User: The target is xylan 1,4-beta-xylosidase from Ruminococcus sp.

Target sequence: MSRDDRFVRIYTQGDTLSQASTHHVEIWVDRVTGVNYIYCSEMGSSGGMTPLIGKDGRIVIMTPEELEEI

Starting antibody Fv, numbered sequentially along each of its heavy (HC) and light (LC) chains: VH: QVHLQQSGAELLRPGTSVKMSCKASGYSLHHNVMGWTKQRPGHGLEWIGDILDLIDLVNYNEKFKGKATLTADKSSSTAYMQFSSLTSEDSAIYYCARLLRYEGYFVAMDYWGQGTSVTVSS VL: DIILTQDELSNPVTSGESVSISCRSSKSLLDSKGNNYLNWFLQRPGQSPQLLIYLGSNRFSGVSDRFSGSGSGTDFTLEISRVKAEDVGVYYCQQTYDKNSTFGGGTKLEIK

The two are predicted to dock like this:
């Protein structure tokens, strides 16, 4: 990803120990708002994206400090 | 500066359990993946599993499923690994390590803790 | 599981010279995008492992340019130029191509 991109992928299903599976899951971050999104698709065909809901039942929003890490 | 501080050495009896910790500083544990490895003399390094605390996503090496339990706590910035039903084969040094993010993938263990020595007495 | 084989170095290395450490994989680690899922680590005596090279040839931040990774598919090499006393330890390769990541058995580097 380019440092200039507003939307940055921070996680892909299968992480370090998997090649891509037939099911594709990603987590994206909006660098401007800090809002996290989850994206799911089937092998590059149609997919869907929604704000990511965290363990506390709230939309995940990165702090400015966390955003500096990406 | 990224730093991982692991809990101290453990001497345990067979059949018991142990829970070791890995406290992260200098970065967000919650938004990153923490991996765990086992090192025994003569058996090299083994990957145990990893955890993404953000969504409580845990991946295990099949060999360690049912043996290891990975958890994390955002408020204390601490990851945990629990081993059950200890045997002498569990005597080893256990490391936590942060995974390097590369283009949305987590690809390598870049910063490692100092290790926790576990000895299971016969 | 993918098996990684590392050969032993037969003799201690002379300080200032170069050494090559090999890692051979039982299965290709190259994906369709051209990435090789092979990492290199150094574990100095009494220390935890440290990352040197990731994805075949990428040098991790802060790692000396005396270290370079090369190779593709099943055959990989870590080269260490101008070997120093601080390079003493065990070098491990690791594959992350498969869901069950595995490590090589290690190659011990000693300086005479």
């Amino acid at each position: 990803m380019s440092r200039d991109d507003r939307f940055v992928r921070i996680y892909t299903q299968g992480d370090t120990l998997s090649q891509a599976s037939t099911h594709h899951v990603e987590i994206w971050v909006d660098r401007v708002t800090g809002v996290n999104y989850i994206y799911c698709s089937e092998m590059g065909s149609s997919g869907g994206m929604t704000p990511l809901i965290g363990k506390d039942g709230r939309i995940v929003i990165m702090t400015p400090e966390e955003l500096e890490e990406i | 500066q990224v730093h991982l501080q692991q809990s101290g050495a453990e001497l345990l009896r067979p059949g018991t359990s142990v829970k070791m910790s890995c406290k992260a500083s200098g970065y967000s544990l919650h938004h990153n993946v923490m991996g765990w490895t086992k090192q025994r003399p003569g058996h090299g390094l083994e990957w145990i599993g990893d955890i993404l605390d953000l969504i409580d996503l845990v991946n295990y090496n099949e060999k360690f499923k049912g043996k290891a339990t990975l958890t994390a706590d955002k408020s204390s910035s601490t990851a945990y690994m629990q081993f059950s039903s200890l045997t002498s084969e569990d005597s080893a040094i256990y490391y936590c390590a942060r995974l390097l993010r590369y283009e949305g993938y987590f690809v390598a263990m870049d910063y490692w803790g100092q290790g926790t020595s576990v000895t299971v007495s016969s | 599981d993918i098996i990684l084989t590392q050969d032993e170095l037969s003799n201690p290395v002379t300080s200032g010279e170069s050494v090559s450490i090999s890692c051979r994989s039982s299965k290709s680690l190259l994906d369709s995008k051209g990435n090789n899922y092979l990492n290199w680590f150094l574990q100095r005596p009494g220390q935890s492992p440290q990352l040197l090279i990731y994805l075949g040839s990428n040098r991790f931040s802060g790692v000396s340019d005396r270290f370079s990774g090369s190779g593709s598919g099943t055959d990989f090499t870590l080269e260490i130029s101008r070997v120093k006393a601080e390079d003493v330890g065990v070098y491990y390769c690791q594959q992350t191509y498969d869901k069950n990541s595995t490590f090589g058995g290690g190659t011990k580097l000693e300086i005479k």

Reply: Every structure and binding outcome here is a prediction from a model of the interface, not a measurement.

User: How does HC D50Q + D53T + Y105N fare?

Reply: It ranks about level with the start, which remains the baseline. HC Gln50 removes a negative charge near target Asp15, but HC Thr53 gives up the salt bridge to target Lys55. HC Asp56 takes over that bridge, perhaps compensating, and HC Asn105 rests against target Thr12 as the tyrosine does.

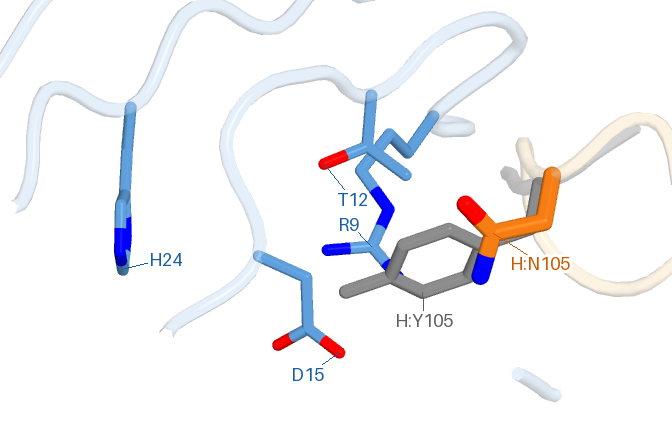
HC Y105N, with the old side chain gray, the new one orange, and target Arg9, Thr12, Asp15 and His24 blue. These views use one predicted model apiece and draw its polar contacts as dashes; the text counts only contacts that most of the models share.

User: What about HC R101L?

Reply: It is predicted to be tolerated, without a gain. In CDR-H3, HC Arg101 lies against target Ile10 and hydrogen-bonds to its backbone. Leucine's side chain cannot make that bond and meets target Tyr11 in a shifted pose, possibly an even trade.

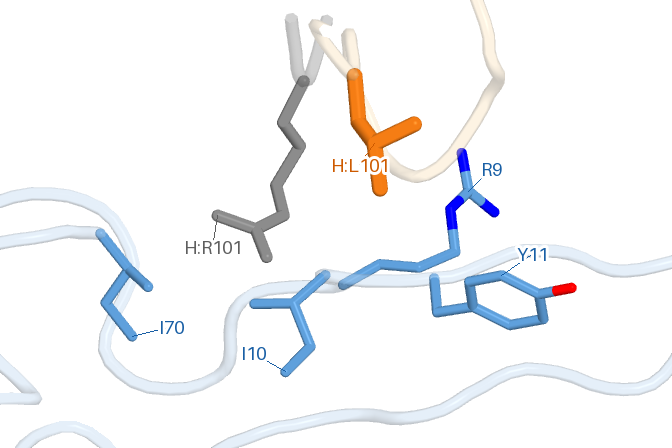
HC R101L beside target Arg9, Ile10 and Tyr11.

User: And HC R101L + HC Y105H + LC D98K?

Reply: The ranking hardly moves. The pose shifts and HC Leu101 only grazes target Ile10, while HC His105 keeps target Thr12, reaches Leu17 and hydrogen-bonds to Thr16. LC position 98 stays peripheral with either charge.

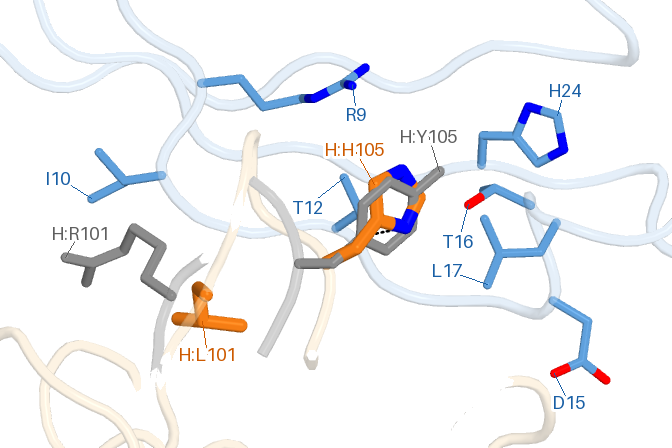
HC R101L + Y105H with target Ile10, Thr12, Thr16 and Leu17.

User: What does HC D53E + I55D + N59G do?

Reply: It ranks far worse, and no reliable complex emerges. In the baseline, these CDR-H2 positions supply the salt bridge to target Lys55, packing against target Ile27 and Leu52, and a hydrogen bond to target Asp15. Placing charged HC Asp55 on a hydrophobic patch is a plausible cost, though it is not isolated.

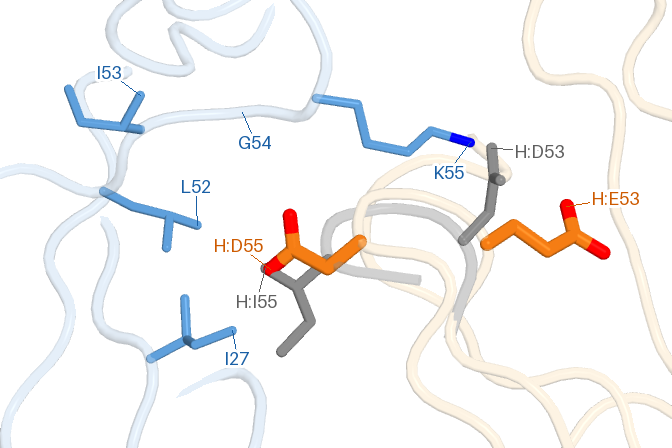
HC D53E + I55D laid onto the baseline pose, near target Ile27, Leu52 and Lys55.

User: How about HC D53F + L57G + R101K?

Reply: This is predicted to be very damaging, leaving the binding mode uncertain. HC Phe53 cannot form a salt bridge, HC Gly57 lacks the side chain that covers target Tyr11, and HC Lys101 may not reproduce arginine's bond to target Ile10. Other candidates tolerate swaps at HC 53 and 101, so suspicion leans toward the glycine.

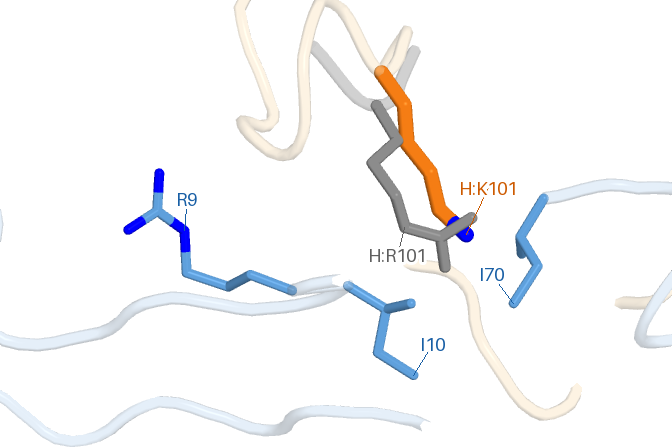
HC R101K near target Arg9, Ile10 and Ile70.

User: What happens with LC Y97F?

Reply: It is predicted to be harmless, but no better. In CDR-L3, LC Tyr97 only brushes target Ser18 and Gln19, and phenylalanine makes no lasting contact, so the hydroxyl seems to matter little in this baseline.

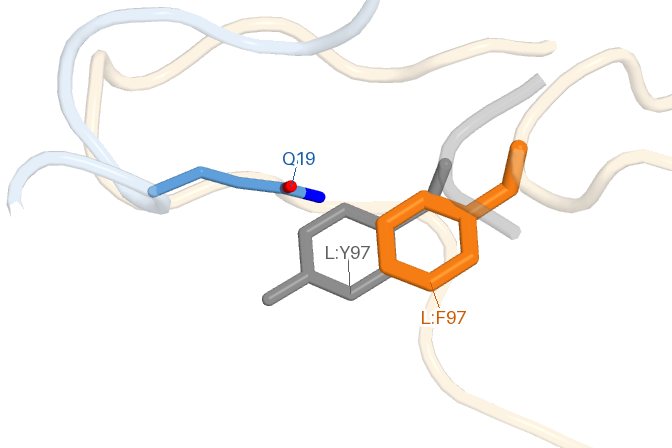
LC Y97F with target Gln19.

User: And HC D50N + HC G104K + LC Y97R?

Reply: That candidate ranks far worse and has no dependable pose. In the baseline, HC Gly104 hydrogen-bonds through its backbone to target Thr12, an approach that may leave no room for lysine. The effects of neutralizing HC Asp50 near target Asp15 and adding charge at LC 97 cannot be separated from this.

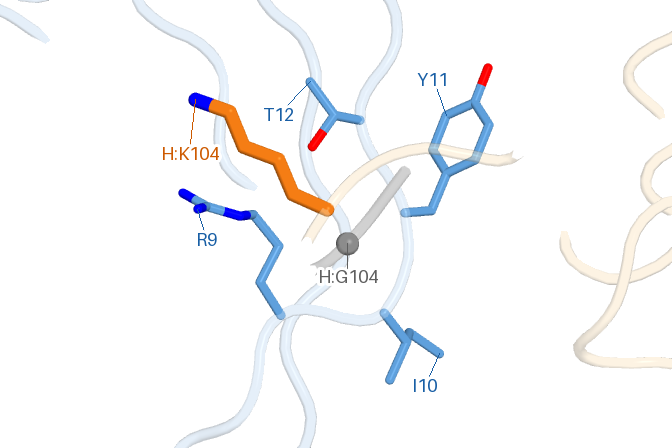
HC G104K alongside target Arg9 through Thr12.

User: What does HC H31Y do?

Reply: It ranks better and becomes the baseline. In CDR-H1, HC His31 contacts target Met62, whereas tyrosine spans target Val60, Met62 and Glu66. The larger ring probably covers this partly hydrophobic surface more fully. Elsewhere, HC Ser28 loses target Glu66, while HC Asp56 gains contact with target Lys55 and LC Ser32 with target Leu17.

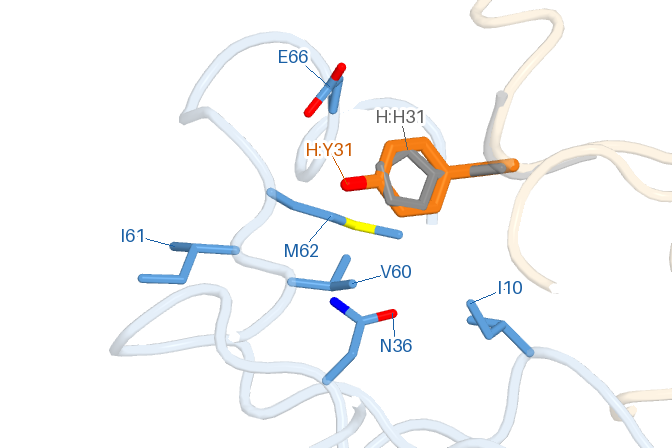
HC H31Y among target Val60, Met62 and Glu66.

User: How does HC L54P + Y105H + F106Y compare?

Reply: It is predicted to be very harmful, with no trustworthy placement on the target. Baseline HC Leu54 nestles among target Ile27, Leu52 and Val60, and proline could both shrink that contact and distort the loop. The other swaps alter rings that touch target Thr12 and Tyr11, so they may share the blame.

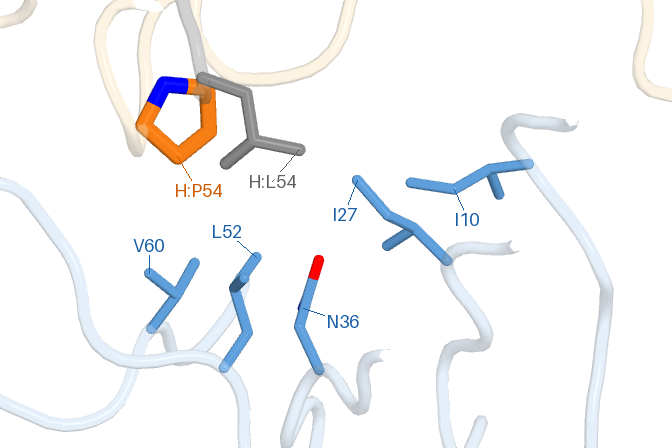
HC L54P with target Ile27, Leu52 and Val60.

User: What about HC Y31H + D53W + I55M?

Reply: It ranks about the same, so the baseline keeps HC Tyr31. In a shifted pose, HC His31 touches target Ile10 and Met62 and hydrogen-bonds to Asn36. HC Trp53 loses the salt bridge, and HC Met55 retains only target Leu52. New hydrogen bonds from CDR-H2 to target Tyr11 and Gln13 may offset those losses.

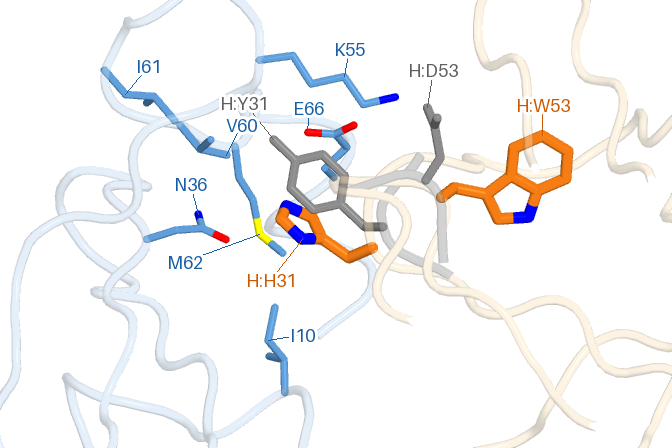
HC Y31H + D53W with target Ile10, Asn36, Lys55 and Met62.

User: And HC S28G + N32F + Y105M?

Reply: This ranks far worse. HC Gly28 keeps the backbone bond to target Glu69 but loses serine's side-chain bond. HC Phe32 still only skims that glutamate, and HC Met105 still meets target Thr12. Indirect losses may matter more: HC Tyr31 leaves target Val60, and HC Arg101 and Gly104 each lose a hydrogen bond, to target Ile10 and Thr12 respectively.

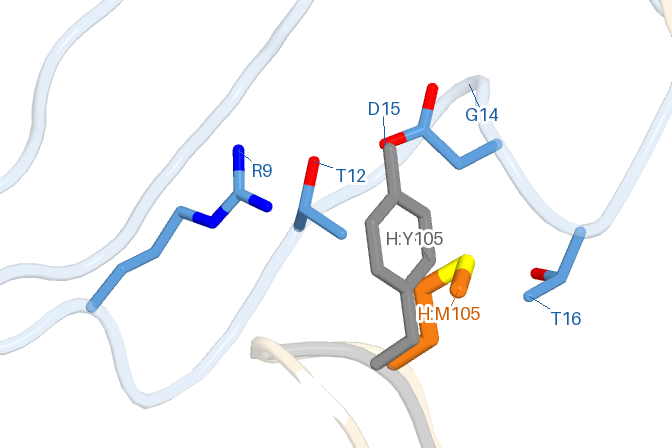
HC Y105M near target Thr12, Asp15 and Thr16.

User: What comes of HC N32Y?

Reply: It is predicted to be tolerated, and the baseline stands. Both side chains make only glancing contact with target Glu69, so the added ring apparently finds little to hold.

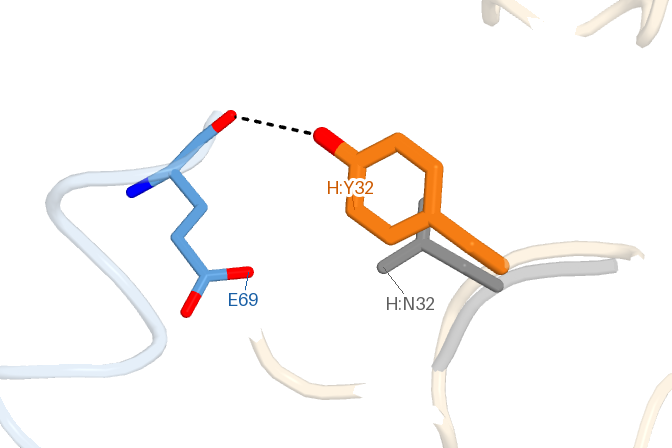
HC N32Y beside target Glu69.

User: How does HC S28I + R101G + F106W fare?

Reply: The prediction is severe damage, with no well-defined complex. The swaps remove the hydroxyl bonded to target Glu69, strip away the arginine on target Ile10 and enlarge the ring against target Tyr11. Glycine may also loosen CDR-H3, but no single cause is established.

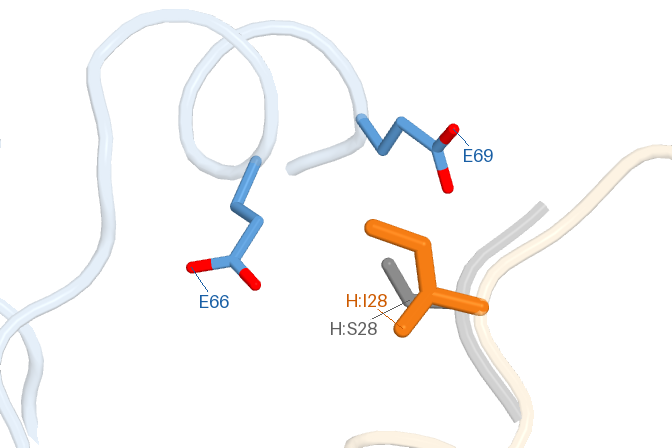
HC S28I with target Glu66 and Glu69.

User: What about HC Y31W?

Reply: It ranks worse. Tryptophan keeps the contacts with target Val60, Met62 and Glu66 and adds a hydrogen bond to Asn36, so its own contacts do not explain the drop. HC Asp53 loses its bridge to target Lys55 and LC Ser32 leaves target Leu17, suggesting that the extra bulk disturbs the fit elsewhere.

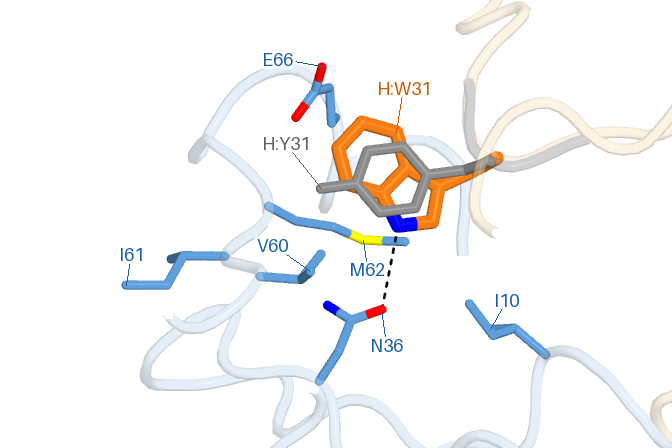
HC Y31W among target Asn36, Val60, Met62 and Glu66.

User: And HC G104A + HC Y105L + LC N100P?

Reply: This candidate ranks far better, and all three swaps enter the baseline. HC Ala104 keeps the backbone-to-backbone bond with target Thr12 and now fits against target Arg9 through Thr12. HC Leu105 extends its position's contact from target Thr12 to Thr16 and Leu17. Nearby, HC Glu103 trades a backbone bond to target Arg9 for contact with Leu17, and LC Asp31 engages target Thr16 and Leu17.

Snugger nonpolar packing is a likely explanation. LC position 100 has no stable target contact before or after, but proline could shape CDR-L3, so the credit belongs to the set.

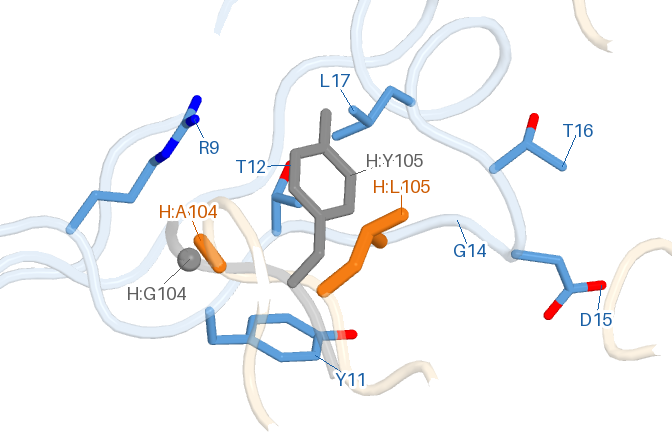
HC G104A + Y105L with target Arg9, Tyr11, Thr12, Thr16 and Leu17.

User: What does HC D56Y do?

Reply: It is predicted to be harmful. Tyrosine preserves aspartate's contact with target Lys55 and adds a hydrogen bond to its backbone. However, HC Asp53 loses its salt bridge, HC Leu54 loses target Val60, and HC Ile55 loses target Ile27. The local gain seems to cost the rest of CDR-H2 its fit.

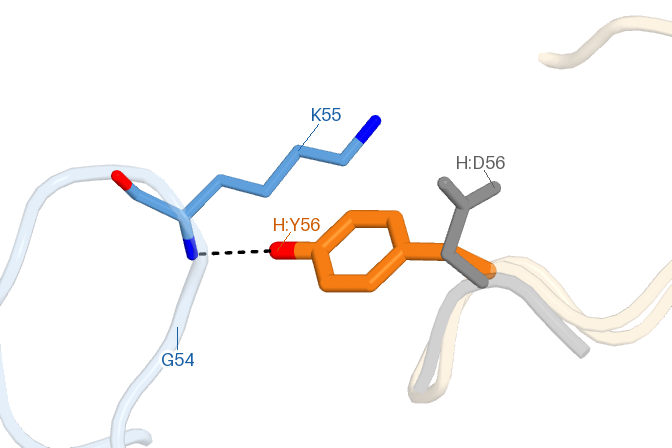
HC D56Y beside target Gly54 and Lys55.

User: How about HC Y31H + E103R + A104E?

Reply: It ranks far worse, without a credible docked structure. HC Glu104 puts a longer, charged side chain where alanine sits closely against target Arg9 through Thr12, probably crowding it. Giving up HC Tyr31 and reversing the charge of HC Glu103 beside target Leu17 may contribute.

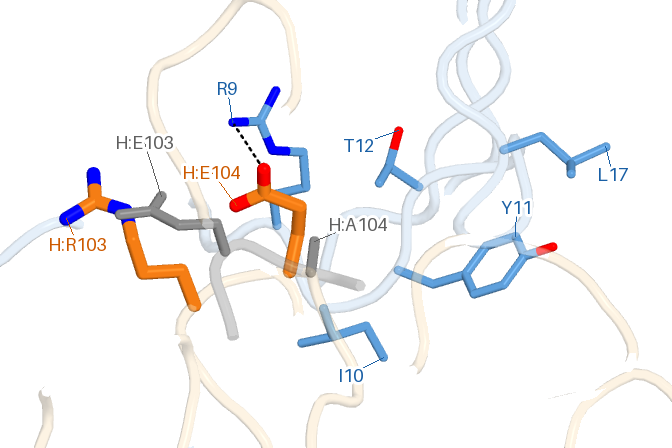
HC E103R + A104E with target Arg9 through Thr12 and Leu17.

User: And HC V58E + HC E103G + LC D31N?

Reply: It is predicted to be highly damaging. HC Gly103 loses target Leu17, and LC Asn31 merely grazes target Gln19, whereas aspartate contacts Thr16 and Ser18 and bonds to the backbone of Leu17 and Ser18. HC position 58 stays out of contact. The pose shifts and HC Leu105 leaves target Thr16 and Leu17, so the shared hold on this segment appears to unravel.

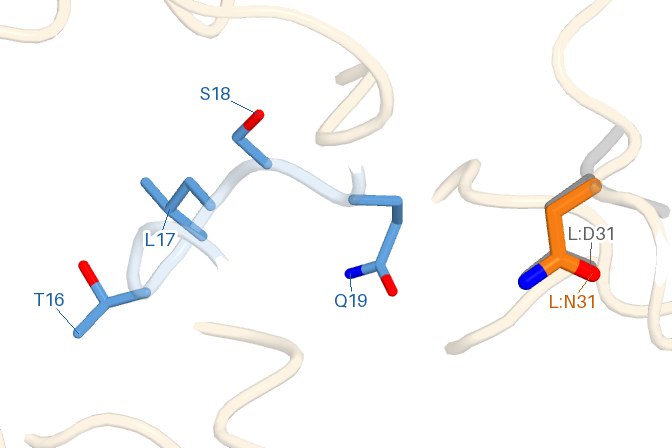
LC D31N near target Thr16 through Gln19.

User: Which design ranks best overall?

Reply: The one carrying HC H31Y + HC G104A + HC Y105L + LC N100P, which ranks far better than the start and has a confidently predicted interface.

Its sequence: VH: QVHLQQSGAELLRPGTSVKMSCKASGYSLHYNVMGWTKQRPGHGLEWIGDILDLIDLVNYNEKFKGKATLTADKSSSTAYMQFSSLTSEDSAIYYCARLLRYEALFVAMDYWGQGTSVTVSS VL: DIILTQDELSNPVTSGESVSISCRSSKSLLDSKGNNYLNWFLQRPGQSPQLLIYLGSNRFSGVSDRFSGSGSGTDFTLEISRVKAEDVGVYYCQQTYDKPSTFGGGTKLEIK

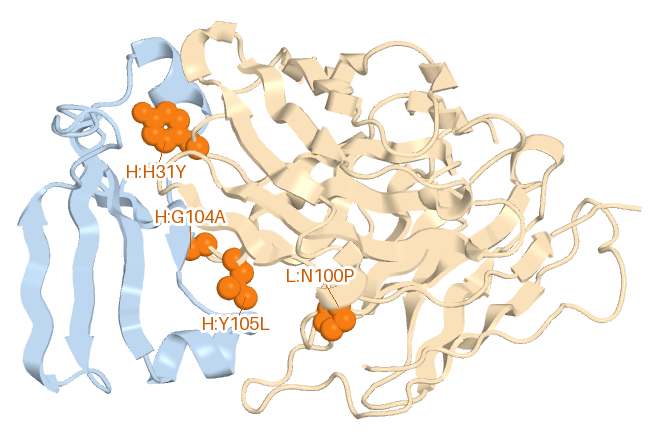
The whole final complex, with the target pale blue, the binder pale orange and side chains that differ from the start as orange spheres.

User: What does this target want from a binder?

Reply: The predictions favor a CDR-H3 lying close along target Arg9 to Thr12, with a backbone bond to Thr12. Small HC Ala104 and aliphatic HC Leu105 suit it, although they are assessed only together with LC Pro100. Target Thr16 to Ser18 is held jointly by CDR-H3 and the light chain, with LC Asp31 and Tyr37 hydrogen-bonding to its backbone. LC Lys99 supplies a positive partner for target Asp15.

They also favor hydrophobic side chains at HC 52, 54, 55 and 57 over target Tyr11, Ile27, Leu52 and Val60. At HC 31, facing target Val60, Met62 and Glu66, tyrosine outranks both histidine and tryptophan in single swaps.

The predictions argue against tyrosine at HC 56 and, less certainly because the swaps come in groups, against long charged residues at HC 104, proline, charge or glycine in the hydrophobic CDR-H2 positions, and changing HC Glu103 and LC Asp31 together. An extra hydrogen bond is not favored when it comes at the expense of packing and salt bridges elsewhere.